Our target was a cupin type-2 domain-containing protein: MSTPEPASRYITGHDQEGRAVFQFEGPIEYTSIREKSGRDALFGVAWKNDGFPVDNQIDIDQAVKGGPIHNEKGTIVRIVEFPPQSSSPAHRTVSLDYGIMVSGIVHLELEDGDERRLVPGDIAVQRGTVHTWHNRTDEYARMVFVLVAAKPVIINGQALGDNWE

We began with this nanobody, numbered sequentially along its chain: QVQLVESGGGLVQAGGSLRLSCAASGFESRVWRMEWYRQAPGKEREGVAFIKVDGHGTRYADSVKGRFTISRDNAKNTVYLQMNSLKPEDTAVYYCNVLELVTPYIAYRYWGQGTQVTVSA

Predicted complex (target, then binder):
């Protein structure tokens, strides 16, 4: 149907007296993959930070359009608007992913067509697994992903690395 | 215009066979995956089988493993479902769909209109 309104982000920090303030805020900038029928796929970054534990004194807004899906040096928070009747091809990122279902309905497919349906409020935790997201509805679906840098899983001496189908 | 045309449905006795076809045309980009779904009266649409166009990858629902075979003809951009040892519980409208990959990150799904399969006891 219609393209969803962008989500907004509100990033807090501290002033010179240590008081809590809003430092960066506003609509999330989407990267779009254009489609002739107007079913653009939309991807945004809400925040990105390096390191663990995180240094909350670094006042740099690293959220930029595009770039790698996960942050090899730390954490990235992404929003994805899945267009109606769309799927992400099977892929792996070397990360720990917290996928939060916000609106609409999606299915998470793993190996051999094994699927689970996610509705708003559901959480998928992906531990470096190959997966596919499906939106089989006629409405946009929104998910938020928090991706944390992780060690690759090692199977028979082989690292299971980033993979895109 | 993207078009998917299913054919091959009909009435068959239990234990019989049918072969469904889905001819796909009008795509501007690579087809990534072709799938068969079915919907019995009063039930939700369920996946039956899929085939990946660019690699080894056929998958079947447990209820049809060993009885159904999905295949494709690349030259005709057509997917088939060979259904053997049919049972009354296989009665449903069978739908094909095709996933067109427009970038490495997103594919778009197109559905056919469906073809009725009825298996009599």
């Amino acid at each position: 149907m219609s393209t969803p309104e962008p989500a907004s982000r509100y990033i807090t920090g501290h002033d010179q007296e240590g008081r809590a303030v809003f430092q960066f805020e506003g609509p999330i900038e989407y990267t779009s993959i254009r489609e002739k029928s107007g079913r653009d796929a939309l991807f945004g970054v809400a925040w990105k930070n390096d390191g663990f534990p995180v240094d909350n004194q670094i006042d740099i807004d690293q959220a930029v359009k595009g770039g790698p899906i996960h942050n090899e040096k730390g954490t990235i928070v992404r929003i994805v608007e899945f267009p109606p009747q769309s799927s992400s091809p099977a892929h792996r990122t070397v990360s720990l992913d917290y996928g939060i279902m916000v609106s609409g309905i999606v299915h998470l497919e793993l190996e051999d067509g094994d699927e689970r349906r996610l509705v708003p409020g559901d959480i998928a935790v992906q531990r470096g697994t190959v997966h596919t997201w499906h939106n089989r509805t006629d409405e946009y679906a929104r998910m938020v992903f928090v991706l944390v840098a992780a060690k690759p899983v090692i199977i028979n001496g082989q690292a299971l690395g980033d993979n895109w189908e | 215009q993207v078009q998917l045309v299913e054919s091959g449905g009909g009435l068959v006795q239990a234990g019989g066979s049918l072969r469904l076809s889905c001819a796909a045309s009008g795509f501007e980009s690579r087809v990534w995956r072709m799938e068969w779904y079915r919907q019995a009266p009063g039930k939700e649409r369920e996946g039956v089988a899929f085939i990946k166009v660019d690699g080894h990858g056929t998958r079947y629902a447990d209820s049809v493993k060993g009885r159904f075979t999905i295949s494709r003809d690349n030259a005709k951009n057509t997917v088939y479902l060979q259904m053997n040892s049919l049972k009354p519980e296989d009665t449903a409208v069978y739908y094909c769909n095709v996933l067109e990959l427009v970038t490495p990150y997103i594919a778009y799904r197109y559905w056919g209109q469906g073809t009725q399969v009825t298996v009599s006891a």

Every structure and outcome here came from computation, not from measurement.

## Design 1: three aromatic positions

The first nanobody edits were phenylalanine 50 to leucine, threonine 103 to phenylalanine and tyrosine 108 to phenylalanine. Predicted affinity was far lower, so the starting sequence remained the baseline. In CDR3, Thr103 had rested on target Ile33, while Tyr108 had hydrogen-bonded to the backbone of target Arg39. Crowding at 103 or losing that bond may have hurt, but no reliable pose emerged to tell us.

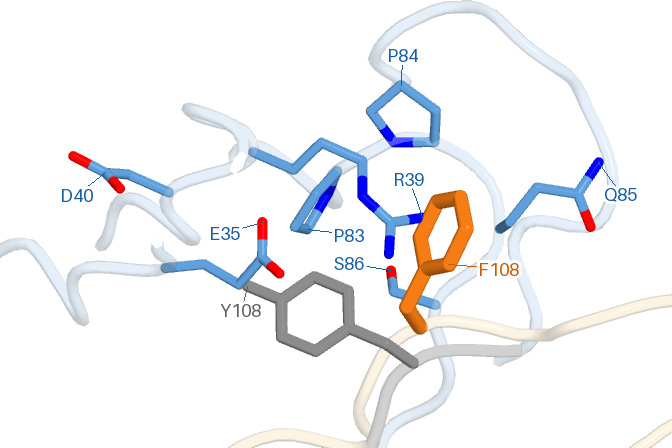
Tyrosine 108 to phenylalanine, overlaid on the earlier pose, with the old side chain gray, the new one orange and target residues, including Arg39 and Pro83, blue. Throughout, dashed lines are the polar contacts of just the one model drawn; the text goes by what most predictions agree on, which may be fewer bonds.

## Design 2: along CDR3

Next came proline 104 to arginine, tyrosine 105 to phenylalanine and tyrosine 108 to leucine. Together they were predicted to strengthen binding, and this became the baseline. Phe105 kept target Trp164 and also reached Ile69, nonpolar partners that plausibly suited a ring without a hydroxyl. Leu108 packed less widely than the tyrosine, retaining target Arg39, and Arg104 only grazed the surface. Nearby, binder Arg109 gained a backbone hydrogen bond to target Arg39. We could not credit any one edit.

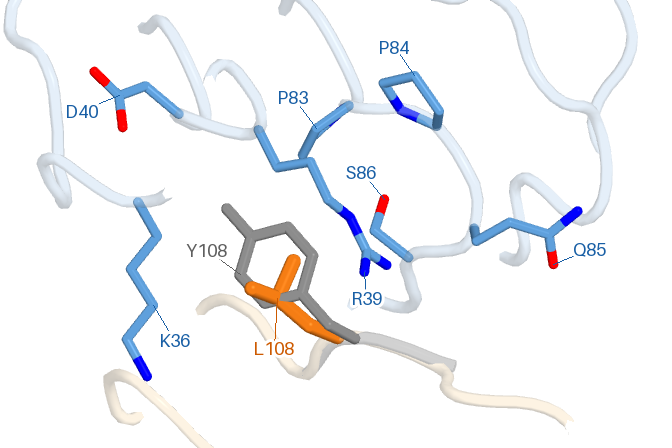
Tyrosine 108 to leucine, beside target Arg39, Pro83 and Ser86.

## Design 3: positions 99, 103 and 105

Leucine 99 to isoleucine, threonine 103 to glycine and phenylalanine 105 to tyrosine were strongly disfavored by the calculation, and were dropped. With no trustworthy pose, we had only the old contacts to go on. Glycine removed the side chain that had met target Ile33 and may have loosened the loop, while tyrosine returned a hydroxyl to a ring with hydrophobic partners.

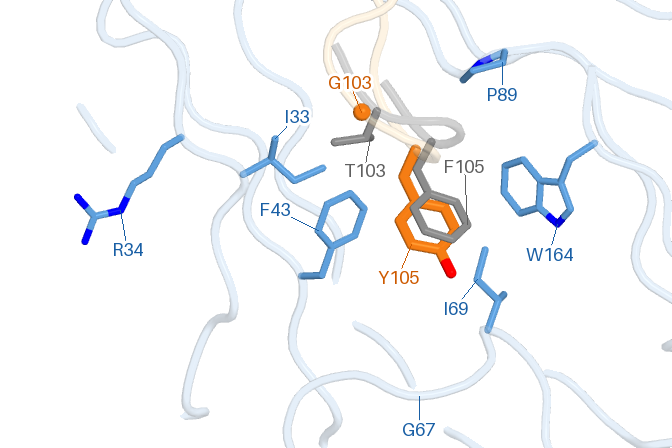
Phenylalanine 105 to tyrosine and threonine 103 to glycine, with target Ile33, Ile69 and Trp164.

## Design 4: positions 50, 100 and 104

With phenylalanine 50 to asparagine, glutamate 100 to alanine and arginine 104 to serine, the nanobody was expected to be a much weaker binder. The baseline stayed. None of the original residues had more than brushed the target, and the new placement was uncertain, so the contacts did not explain this result.

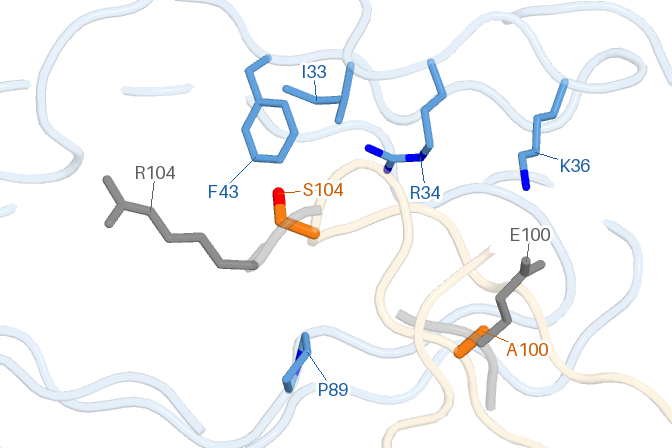
Arginine 104 to serine and glutamate 100 to alanine, overlaid on the earlier pose, with target Ile33, Lys36 and Pro89.

## Design 5: positions 103, 108 and 109

Then came threonine 103 to serine, leucine 108 to threonine and arginine 109 to lysine. These were predicted to destabilize the complex severely, and none was kept. Binder Arg109 had paired its backbone with target Gln85 and hydrogen-bonded to Ser87 and His134. Lysine preserved the charge but lacked arginine's flat array of hydrogen-bond donors, and the other edits trimmed nonpolar surface. Without a dependable pose, both explanations remained guesses.

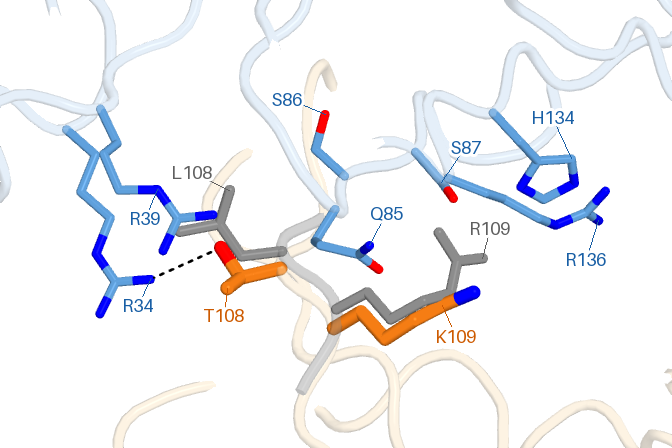
Arginine 109 to lysine and leucine 108 to threonine, with target Arg39, Gln85, Ser87 and His134.

## Design 6: positions 99, 108 and 109

For leucine 99 to glycine, leucine 108 to glutamine and arginine 109 to phenylalanine, predicted affinity was much lower, and the baseline held. Phe109 preserved the backbone pairing with target Gln85, but its ring could not replace the hydrogen bonds to Ser87 and His134. Gln108 traded packing on target Arg39 for bonds to the backbone of Pro84 and Gln85, apparently too little compensation.

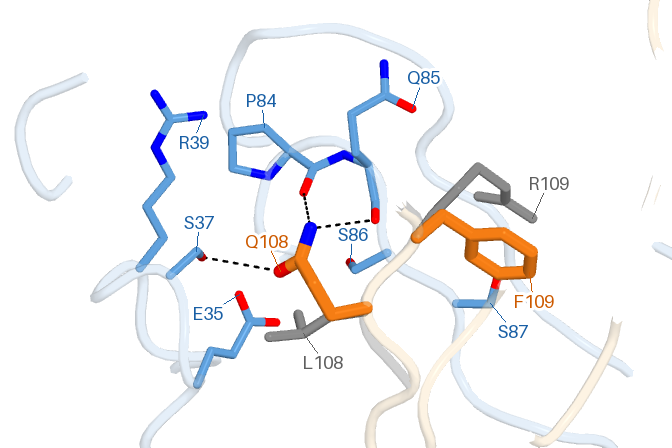
Arginine 109 to phenylalanine and leucine 108 to glutamine, with target Pro84, Gln85 and Ser87.

## Design 7: positions 100, 105 and 109

What about glutamate 100 to aspartate, phenylalanine 105 to tyrosine and arginine 109 to glutamine? They were predicted to weaken binding greatly, and were set aside. Gln109 removed a positive charge near target Arg136 and still bonded to Ser87, but it lost His134. Tyr105 no longer reached target Ile69, and the pose shifted. Any relief from charge repulsion seemed to be outweighed.

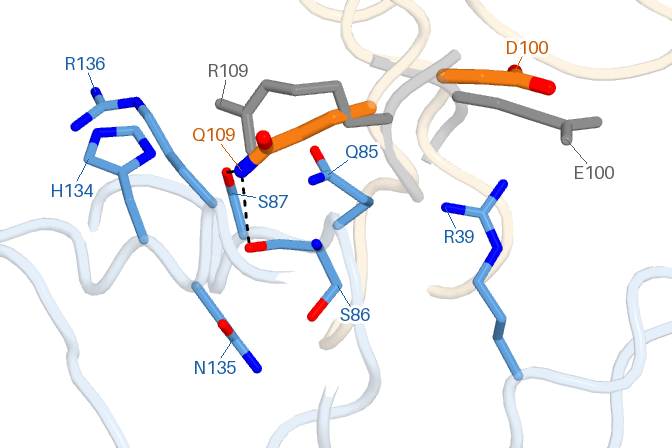
Arginine 109 to glutamine and glutamate 100 to aspartate, with target Ser87, His134 and Arg136.

## Design 8: positions 52, 106 and 107

This design combined lysine 52 to asparagine, isoleucine 106 to glutamate and alanine 107 to asparagine. The calculation heavily disfavored it, leaving the baseline unchanged. Ile106 had nestled against target Ala41 and Phe43, probably a costly place for a carboxylate, and asparagine could not sustain the salt bridge from Lys52 to target Glu165. The complex was too uncertain to confirm either idea.

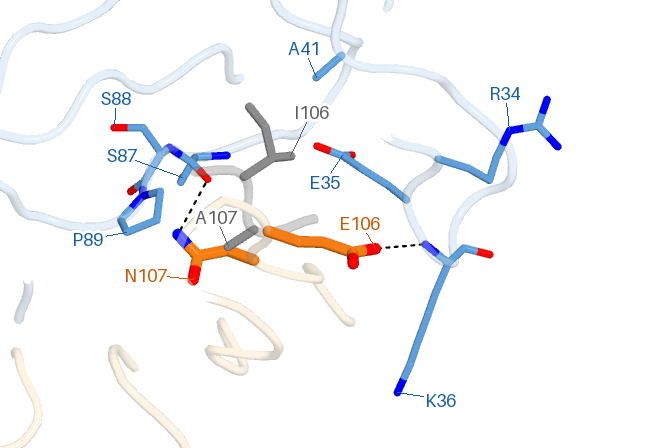
Isoleucine 106 to glutamate and alanine 107 to asparagine, with target Ala41, Ser87 and Pro89.

## Design 9: positions 28, 102 and 106

Glutamate 28 to aspartate, valine 102 to isoleucine and isoleucine 106 to leucine were predicted to stabilize the complex, and all were carried forward. Asp28 formed a salt bridge with target Lys36, which the baseline's glutamate had only skimmed. Ile102 reached target Glu35, where valine had no lasting contact. Leu106 kept target Ala41 and exchanged Phe43 for Ile33 and Pro83. These edits seemed to refine the fit while preserving each position's chemistry.

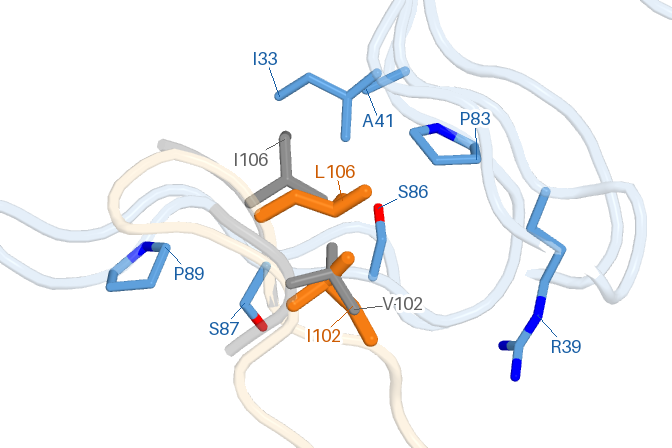
Isoleucine 106 to leucine and valine 102 to isoleucine, with target Ile33, Ala41 and Pro83.

## Design 10: positions 29, 30 and 52

Serine 29 to histidine, arginine 30 to proline and lysine 52 to tyrosine left predicted affinity about the same, so the baseline stood. Positions 29 and 30 had no stable hold on the target, before or after. Tyr52 gave up the salt bridge to target Glu165, while binder Arg59 gained one with target Asp112, perhaps an even trade.

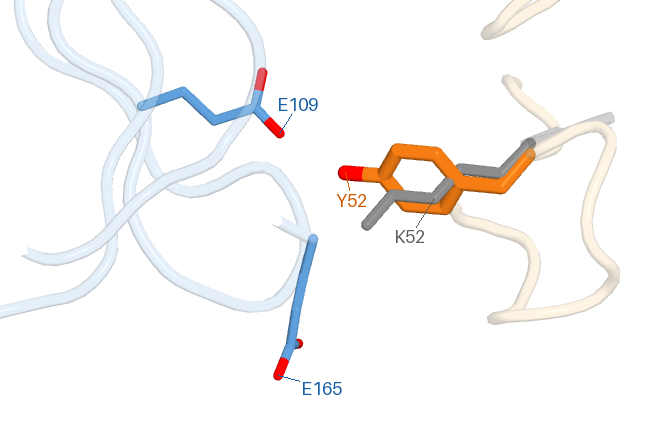
Lysine 52 to tyrosine, with target Glu109 and Glu165.

## Design 11: positions 53, 104 and 106

Next were valine 53 to serine, arginine 104 to aspartate and leucine 106 to phenylalanine. This design was expected to be a weaker binder and was not adopted. By now Arg104 lay against target Trp164, which the shorter aspartate scarcely reached. Phe106 kept leucine's partners and added target Ser86, but its neighbor Phe105 lost target Ile33. The larger ring may have gained contact at its neighbor's expense.

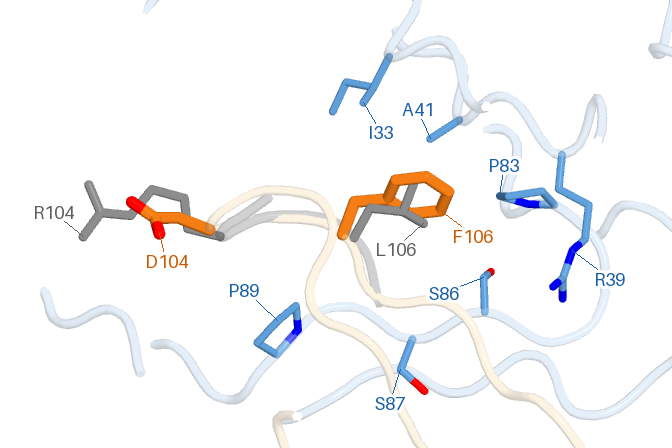
Leucine 106 to phenylalanine and arginine 104 to aspartate, with target Ile33, Ala41, Pro83 and Ser86.

## Design 12: positions 50, 108 and 109

After phenylalanine 50 to threonine, leucine 108 to phenylalanine and arginine 109 to proline, predicted affinity was sharply lower, and the edits were discarded. Pro109, lacking a backbone amide hydrogen, lost the pairing with target Gln85, along with arginine's other hydrogen bonds. Binder Trp111 also let go of target Gln85, and Thr50 lost target Gly113. Broader packing by Phe108 evidently could not make up the difference.

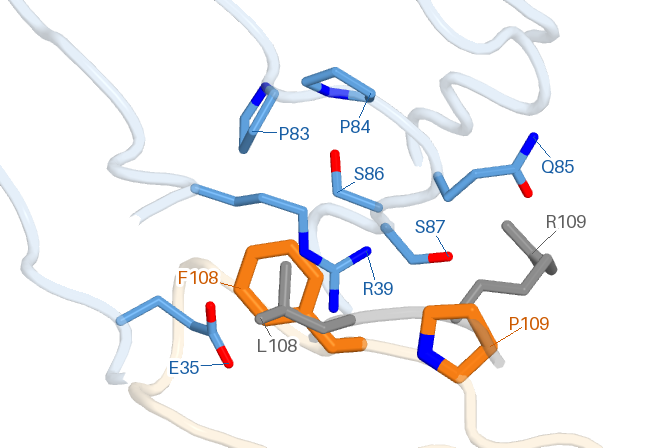
Leucine 108 to phenylalanine and arginine 109 to proline, with target Pro83, Gln85 and Ser87.

## Design 13: positions 28, 50 and 108

Here the edits were aspartate 28 to threonine, phenylalanine 50 to leucine and leucine 108 to tyrosine. They were predicted to weaken binding substantially, so the baseline remained. Thr28 lost the salt bridge to target Lys36, and Leu50 lost the packing on target Gly113. Tyr108 replaced leucine's packing with hydrogen bonds to target Ser37 and Arg39, while binder Arg109 lost its own bond to that arginine. Again, polar contacts at 108 seemed insufficient compensation.

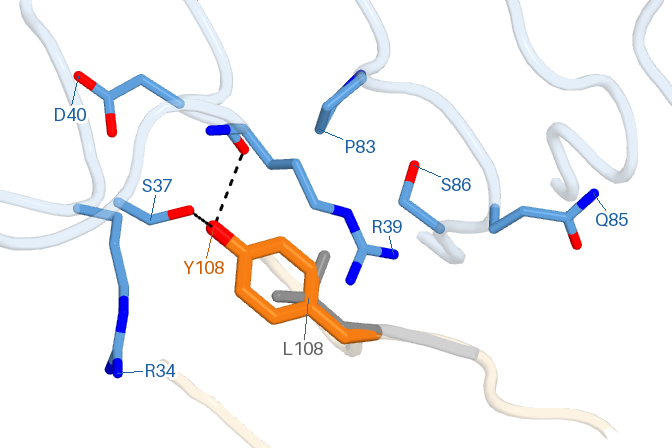
Leucine 108 to tyrosine, with target Ser37, Arg39 and Ser86.

## Design 14: positions 29, 52 and 54

Serine 29 to histidine and lysine 52 to tyrosine returned, now with aspartate 54 to lysine. The calculation favored this design, which became the baseline. As in design 10, the salt bridge to target Glu165 vanished and one to target Asp112 appeared. The two designs differed only at binder positions 30 and 54, neither in steady contact, so the contacts left the gain unexplained. A more positive binder may have suited this acidic part of the target.

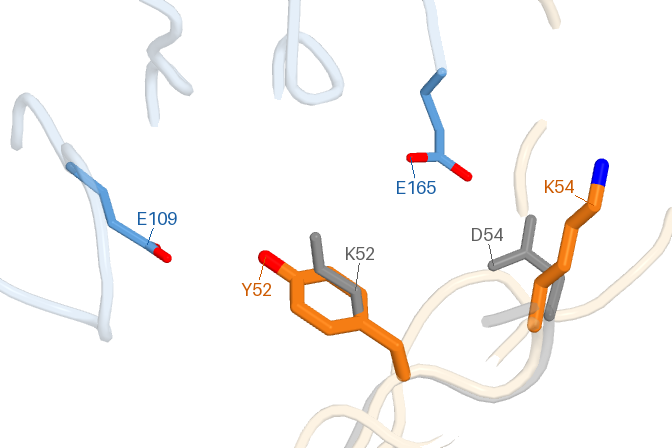
Lysine 52 to tyrosine and aspartate 54 to lysine, with target Glu109 and Glu165.

## Design 15: positions 99, 101 and 110

Leucine 99 to tryptophan, leucine 101 to tyrosine and tyrosine 110 to serine were predicted to destabilize the complex greatly, and were not retained. Trp99 spread across target Gln85, Ser86 and Ser87, and Tyr101 stayed on target Pro89. However, binder Arg109 swapped its hydrogen bond with target Ser87 for another to Gln85, and binder Tyr37 and Phe50 lost packing. The added bulk may have disturbed the existing fit.

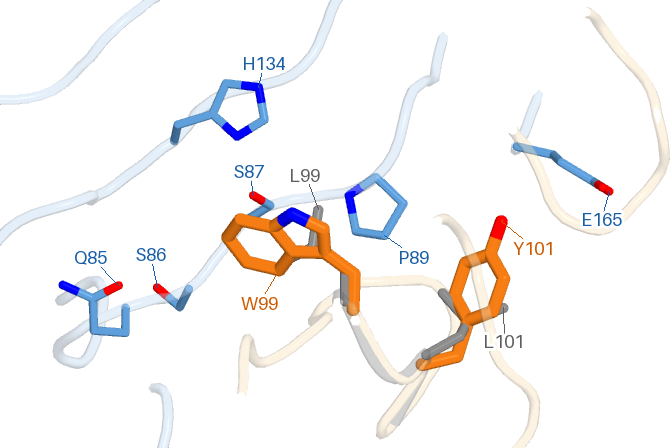
Leucine 99 to tryptophan and leucine 101 to tyrosine, with target Gln85, Ser87 and Pro89.

## What the predictions favored

The best overall was design 14, which also carried the edits of designs 2 and 9. Its interface was confidently modelled, and its predicted affinity was far higher than at the start: QVQLVESGGGLVQAGGSLRLSCAASGFDHRVWRMEWYRQAPGKEREGVAFIYVKGHGTRYADSVKGRFTISRDNAKNTVYLQMNSLKPEDTAVYYCNVLELITRFLALRYWGQGTQVTVSA

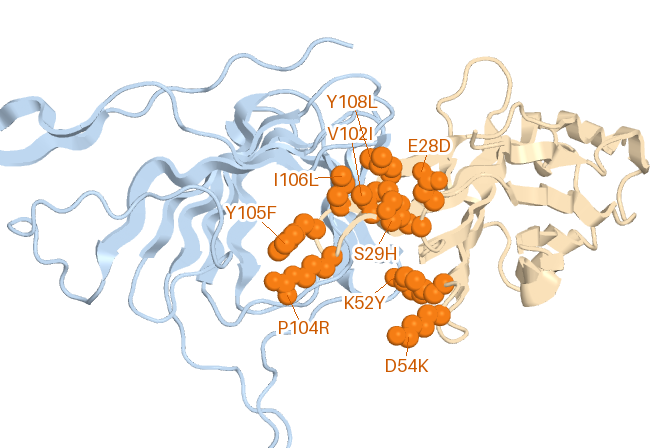
The final complex, with the target pale blue, the binder pale orange and side chains that differ from the start as orange spheres.

So what did this target want? In the models, CDR3 carried most of the interface. Binder Ala107 and Arg109 paired backbones with the target strand at Ser87 and Gln85, and Arg109 also bonded to target Ser87 and His134. The predictions favored nonpolar side chains alongside: phenylalanine at 105 against target Ile69 and Trp164, leucine at 106 against target Ile33, Ala41 and Pro83, and leucine at 108 against target Arg39. Binder Phe50 and Thr103 added packing, while Asp28, Arg33 and Arg59 formed salt bridges with target Lys36, Glu109 and Asp112, respectively.

The predictions disfavored designs that replaced binder Arg109, Phe50 or Thr103, put an acid at 104 or 106, made 108 polar, or added bulk at 99 and 101. Because the edits always came in groups, those were patterns to avoid rather than verdicts on single residues.